This site on the flagellar protein FliJ from Planctomycetales is a long helical surface where small nonpolar patches alternate with glutamates, arginines and glutamines. A binder has to cover the patches while accommodating the charged and polar groups between them. All structures and outcomes described here were computed rather than measured.

Target sequence: MARFQFRLATLRRLREQHRDELRGRLAEAYEAEQVLQRQRDGLQQEAESLRGMQQQMVAVASPNVNQLLEAQRYGLVLQGRNVVLAEQLRQVAAEVERRRQAVVEADRQVRALDKLAERQHAEFLREQQRIDHRLMDEIAGQRQGAIEP

Starting design, a 69-residue minibinder with two helices along the site: MSLKSILRTILESLEEFDRSYDAFERWAERRADSDDPDSSDFAREILRLARENRRALRRSERQVRAMLR

A model of the two together, with the target as the first chain:
Amino acid sequence: MARFQFRLATLRRLREQHRDELRGRLAEAYEAEQVLQRQRDGLQQEAESLRGMQQQMVAVASPNVNQLLEAQRYGLVLQGRNVVLAEQLRQVAAEVERRRQAVVEADRQVRALDKLAERQHAEFLREQQRIDHRLMDEIAGQRQGAIEP
Amino acid sequence: MSLKSILRTILESLEEFDRSYDAFERWAERRADSDDPDSSDFAREILRLARENRRALRRSERQVRAMLR
Repeated sequence: MARFQFRLATLRRLREQHRDELRGRLAEAYEAEQVLQRQRDGLQQEAESLRGMQQQMVAVASPNVNQLLEAQRYGLVLQGRNVVLAEQLRQVAAEVERRRQAVVEADRQVRALDKLAERQHAEFLREQQRIDHRLMDEIAGQRQGAIEP
Repeated sequence: MSLKSILRTILESLEEFDRSYDAFERWAERRADSDDPDSSDFAREILRLARENRRALRRSERQVRAMLR
């Protein structure tokens, strides 16, 4: 029984390796994105706590103006950090999308070879059936000829 | 722009954020020492949160430095 061998198996393996390399590079970009997301979330918590503190500071009978001014100054620092983080998140998101698209293209190339291998395998099986069917017809014709006389 | 270039910019920002915590912690410590119990309790809560976030910031700094090696 002949065994099916896909002629482009080496190319398929190389494309799979390339796809896996690109997946690794995508994971690096996601890691950077996660760092920034955690920093943004912490900044958000800090800003909410500061806002609550400022509300309490103005609710007393004699608010401390100097402490209010210092809290407002820190609020501006947090706003500045938010601007920086937002820009860095945009830059990393663009890099993530670029690397994601590279993975999609590499995966498409692997799937194209998978589809070609499936076609070639089906053609191989059909040819084996033709060979077997021709042999059975040849055997049946020899037997039929011996009977008919 | 390479991911390593982006990571270097991120690290610089994290280092600047860390330095800015020095002034905020001093401010919050002064408020935590105030005579008003409600104000000092709230300031202690904010100081606790800021210190927790500063530790998380320093973990992120170490992670980014490791990614740059």

## Trial 1: D36S and M67E

The binder's loop residue D36 only grazed target V60, while M67, near the end of helix 2, rested against target E31 and A32. Changing them to serine and glutamate was predicted to be very harmful. No reliable complex emerged. A new negative charge beside target E31 may have been repelled, though the two mutations were not separated.

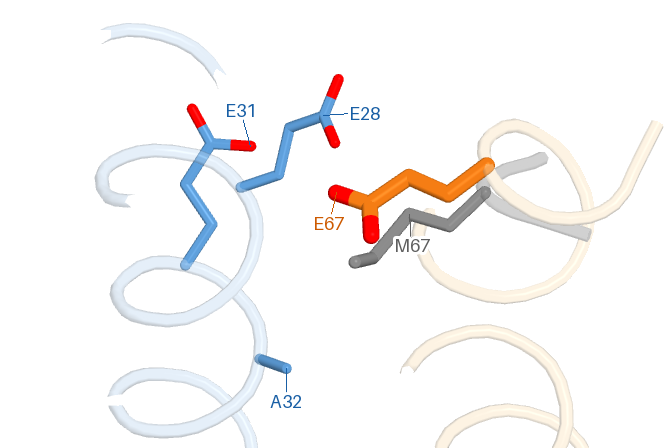
M67E near target E28, E31 and A32, with the old side chain in gray, the new one in orange and target residues in blue. Only one of the repeated predictions is pictured each time, with dashes for its possible hydrogen bonds; a bond that most other predictions lack is treated as absent in the text.

## Trial 2: F17A and Y21F

In helix 1, F17 lay against target R81, V84 and L85, with a backbone hydrogen bond to R81. Y21 touched R81 and hydrogen-bonded to target E46. The double mutant was a far poorer predicted binder and could not be placed with confidence. Losing either the F17 ring or the Y21 hydroxyl could have been responsible.

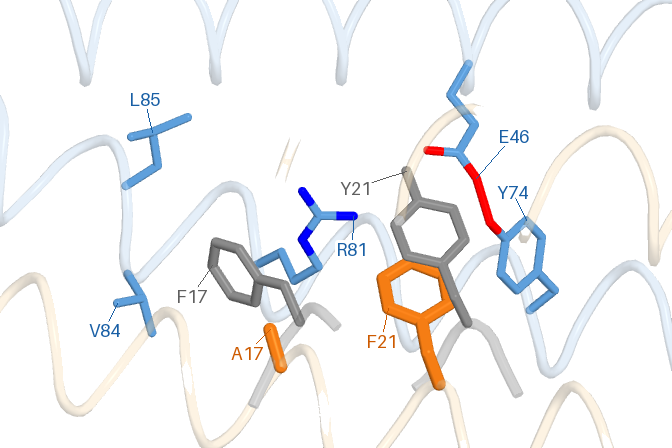
F17A and Y21F with target E46, Y74, R81, V84 and L85.

## Trial 3: F24D

F24, in helix 1, leaned on target Y74. Aspartate in its place was predicted to be harmless, and the starting design remained the current lead. D24 still touched Y74 and formed a salt bridge with target R81, while contacts shifted around binder F17, W27 and F42. The new charge pair may have compensated for the missing ring.

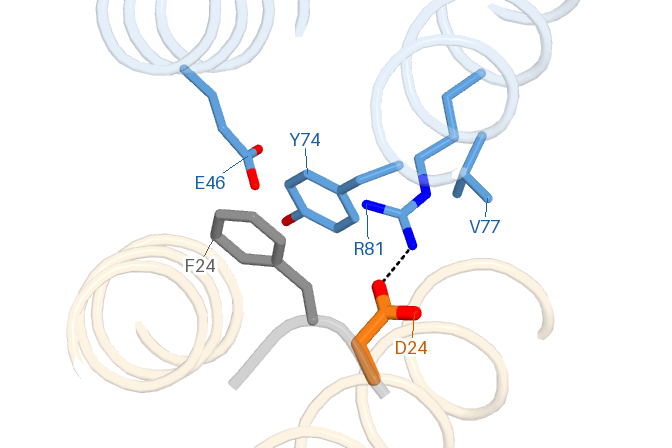
F24D with target E46, Y74, V77 and R81.

## Trial 4: A50H and S60Q

Both mutations enlarged small residues in helix 2, where A50 brushed target E46 and S60 hydrogen-bonded to target Q39. Together they were expected to reduce affinity sharply. The model found no dependable binding arrangement. Crowding at either position was a plausible cause.

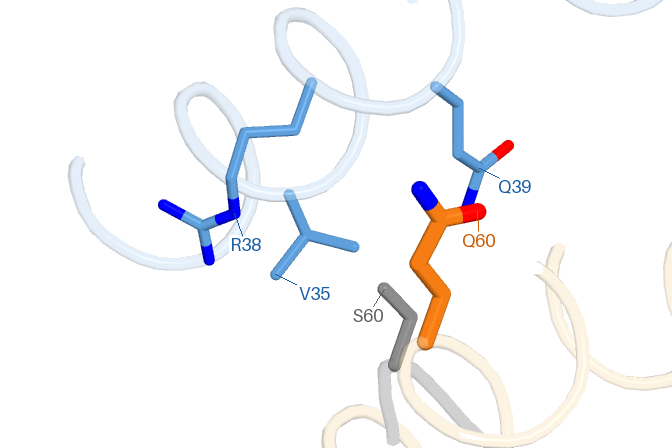
S60Q with target V35, R38 and Q39.

## Trial 5: L3K

L3, at the start of helix 1, sat among target E28, A29, E95 and R99. Lysine there produced a large predicted loss, leaving no trustworthy complex. Despite the nearby glutamates, this spot probably favored a nonpolar group against the alanine and the hydrocarbon stems of the charged side chains.

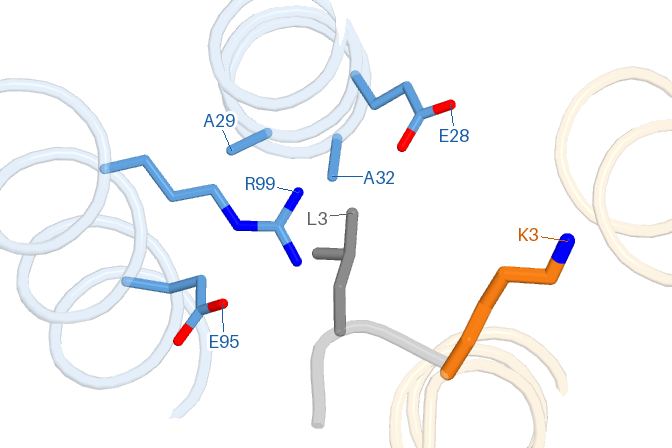
L3K, laid onto the earlier design's pose, with target E28, A29, A32, E95 and R99.

## Trial 6: M1P and L49I

The binder's M1 made only glancing contact with target Q91, E95 and R98, as did helix 2 residue L49 with target Q45, E46 and S49. The variant was predicted to bind better and became the current lead, carrying both mutations forward.

P1 remained peripheral, but I49 settled against Q45 and E46, although binder V64 lost contact with target V35. Isoleucine branches closer to the backbone and may have fitted this surface more snugly, but neither mutation was tested alone.

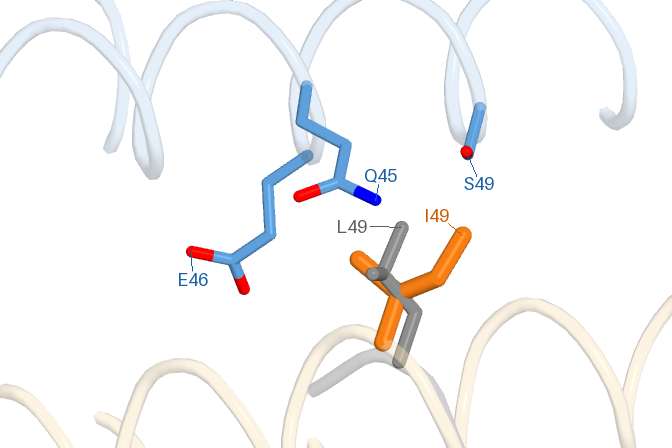
L49I with target Q45, E46 and S49.

## Trial 7: F17P and Y21V

In the current lead, F17 covered target R81, V84 and L85, and Y21 hydrogen-bonded to target E46 and R81. Replacing them with proline and valine was predicted to be severely harmful. No credible complex formed in the model. Both rings were gone, and proline may also have distorted helix 1, so the cause could not be narrowed down.

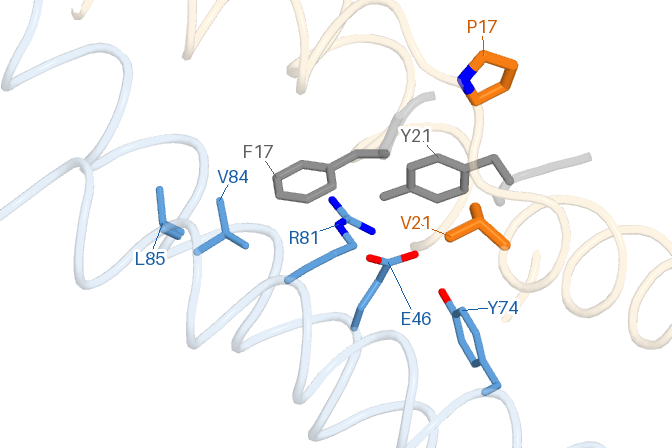
F17P and Y21V with target E46, Y74, R81, V84 and L85.

## Trial 8: A56L

A56, in helix 2, made slight contact with target Q39. Leucine left predicted binding about the same and was not kept. It reached target R38, but other contacts dropped out, including binder L3 with target E95. The position apparently had room for leucine without offering a net benefit.

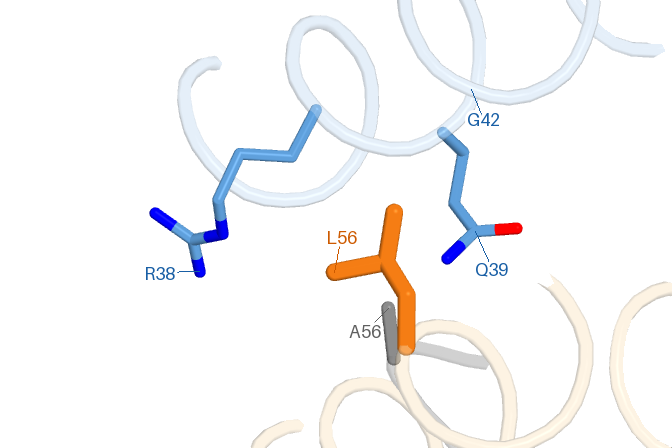
A56L with target R38, Q39 and G42.

## Trial 9: Q63R

Q63, in helix 2, touched target V35 and hydrogen-bonded to both target E31 and R38. The arginine variant was predicted to bind worse. R63 formed a salt bridge with E31, but its positive charge came close to R38. That repulsion, with the loss of the hydrogen bond to R38, probably outweighed the new pairing.

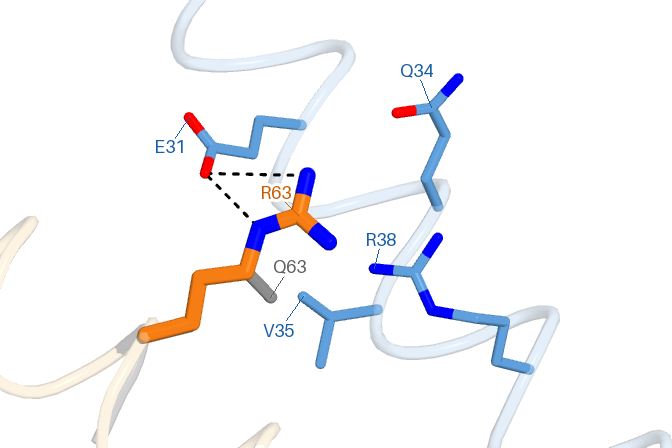
Q63R with target E31, Q34, V35 and R38.

## Trial 10: N53Y and S60T

In helix 2, N53 touched target G42 and E46 and hydrogen-bonded to the G42 backbone, while S60 bonded to target Q39. These mutations brought a large predicted loss.

Y53 spread across target G42, L43 and E46, with a backbone hydrogen bond to E46, and T60 touched target V35 instead of bonding to Q39. The binder shifted, and its F17 lost contact with target V84. Added bulk at either position may have displaced it.

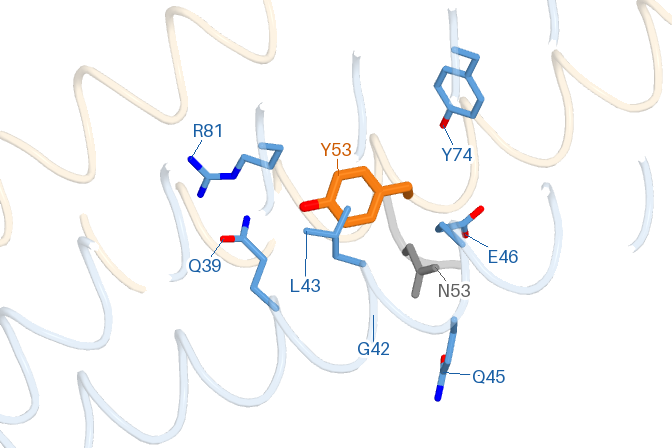
N53Y with target Q39, G42, L43, Q45, E46, Y74 and R81.

## Trial 11: S20K

S20, in helix 1, hydrogen-bonded to target R81. Lysine was expected to reduce affinity greatly. K20 found no stable partner, and binder F17 lost its backbone bond to R81 and its contact with target L85. Serine can accept a hydrogen bond from arginine, whereas a long positive side chain was likely pushed away.

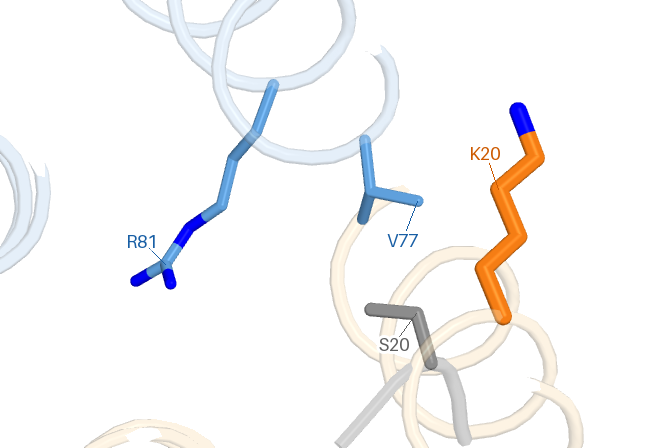
S20K with target V77 and R81.

## Trial 12: Q63E

This mutation gave a negative charge to the glutamine that linked target E31 and R38. The result was a poorer predicted binder. E63 kept target V35 and formed a salt bridge with R38, but no longer engaged E31. Arginine and glutamate had each satisfied only one side, suggesting that the neutral amide suited this spot because it can both donate and accept hydrogen bonds.

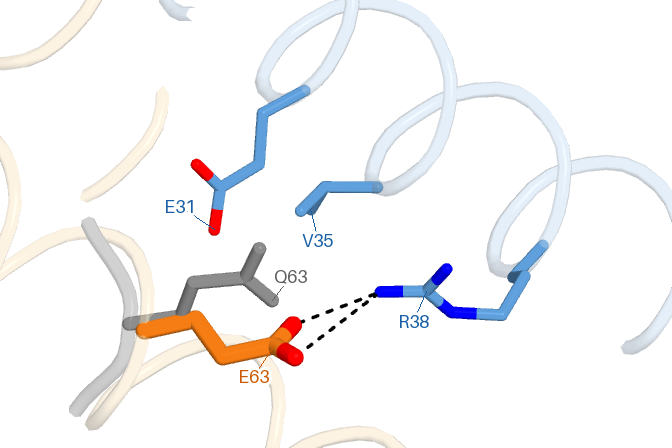
Q63E with target E31, V35 and R38.

## Trial 13: I10F

I10, in helix 1, nestled against target L36 and Q88. With phenylalanine there, the design was predicted to bind far worse. The ring touched the same residues, but the binder moved, breaking the contacts of its L3 with target E95 and its L14 with target Q39. The space was probably too tight for a ring.

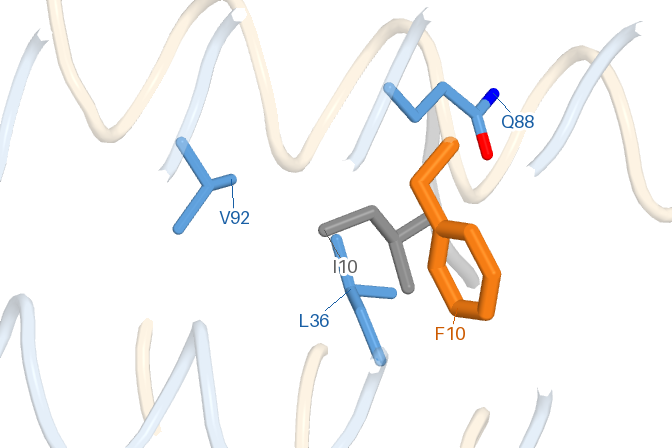
I10F with target L36, Q88 and V92.

## Trial 14: L14Y and A56H

L14 in helix 1 rested on target Q39, which A56 in helix 2 only skimmed. The pair of mutations was predicted to be strongly harmful. Y14 and H56 met Q39 much as before, while binder F17 lost target L85 and binder N53 lost its snug contact with target G42. Crowding around Q39 was possible, but the contacts did not clearly explain so large a loss.

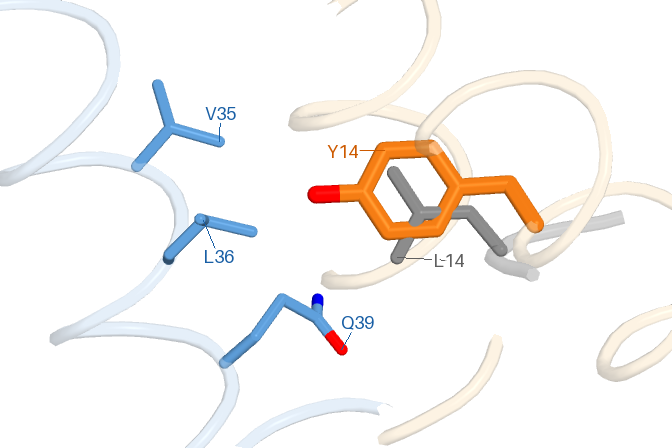
L14Y with target V35, L36 and Q39.

## Trial 15: F17L and I46F

F17 spanned target R81, V84 and L85, while I46 in helix 2 lay against target S49 and M53. Together the mutations were expected to reduce affinity. F46 extended its reach to target L50 and Y74, but L17 touched only R81, without the backbone hydrogen bond. Uncovering V84 and L85 may have cost more than the new contacts supplied, though the individual effects remained unknown.

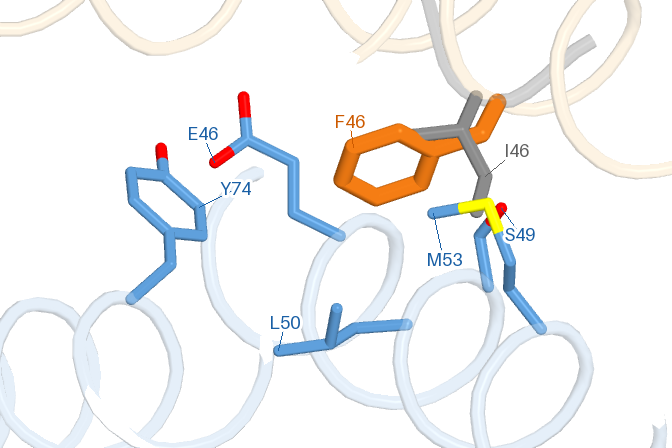
I46F with target E46, S49, L50, M53 and Y74.

## Trial 16: S60L

Here the serine that hydrogen-bonded to target Q39 was changed on its own. A large predicted loss followed, with no convincing placement of the binder. Leucine is bulkier and its side chain cannot make that bond. The paired trials with glutamine and threonine were also consistent with a need for a very small polar residue.

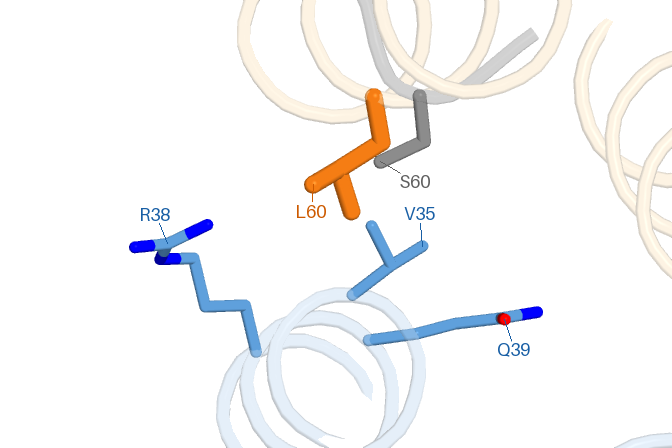
S60L with target V35, R38 and Q39.

## Trial 17: L3F

L3 contacted target E28, A29, E95 and R99. Phenylalanine was predicted to be helpful, and the variant became the current lead. F3 retained those neighbors and added target A32, although binder I6 lost target Q91. The broader ring probably covered this alanine patch more fully, in keeping with the nonpolar preference suggested by L3K.

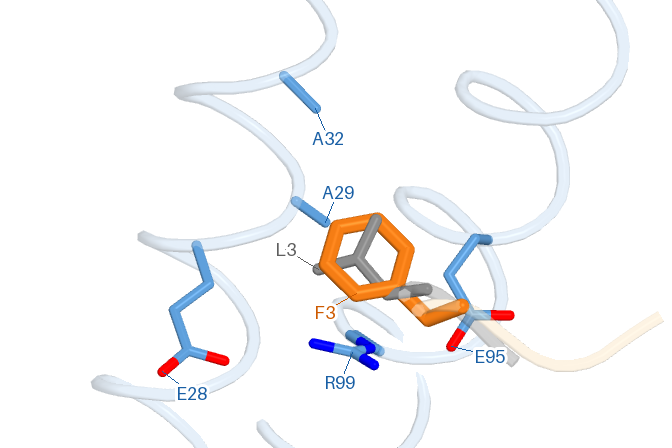
L3F with target E28, A29, A32, E95 and R99.

## Trial 18: A56L and Q63R

In the current lead, A56 still grazed target Q39 and Q63 still linked target E31 and R38. Combining these mutations gave a poorer predicted binder. L56 touched R38, while R63 touched target V35 and sat near the like charge of R38, now without a salt bridge to E31. The earlier single mutations pointed to Q63R as the likelier cause.

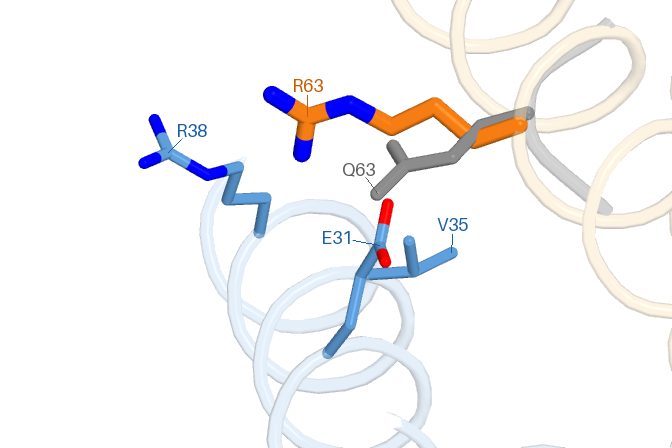
Q63R with target E31, V35 and R38.

## The final design

The best design came from trial 17 and carried M1P, L3F and L49I. It was predicted to bind far better than the starting design, with a confidently modelled interface.

Final sequence: PSFKSILRTILESLEEFDRSYDAFERWAERRADSDDPDSSDFAREILRIARENRRALRRSERQVRAMLR

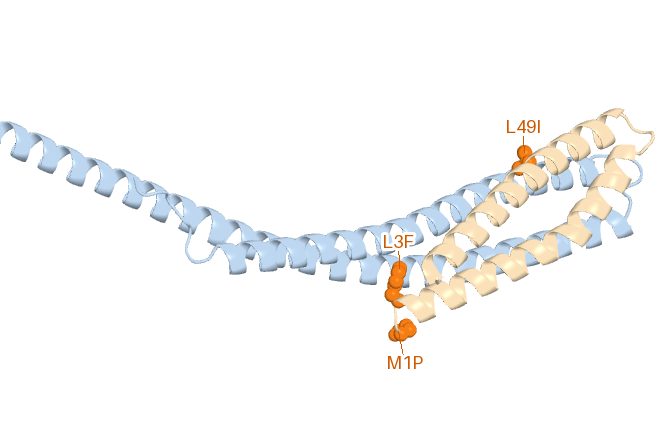
The final complex, with the target in pale blue, the binder in pale orange and side chains that differ from the start as orange spheres.

## What the target wants

Along binder helix 1, the predictions favored a broad nonpolar ring at position 3 over target A29 and A32, a compact isoleucine at 10 against target L36, and a small hydrogen-bond acceptor at 20 for target R81. They also supported keeping L14 and the aromatic F17 and Y21, though these were changed only in pairs. Position 24 tolerated aspartate.

Along helix 2, they favored serine at 60 for target Q39 and neutral glutamine at 63 between target E31 and R38. Support for I49, N53 and M67 was less direct. Binder W27, R31 and F42 surrounded target M53 in the model but were never varied.

The predictions argued against lysine at 3 or 20, either charge at 63, and extra bulk at 10 or 60. A new salt bridge was no guarantee of a predicted gain, especially where it replaced hydrogen bonds to oppositely charged neighbors.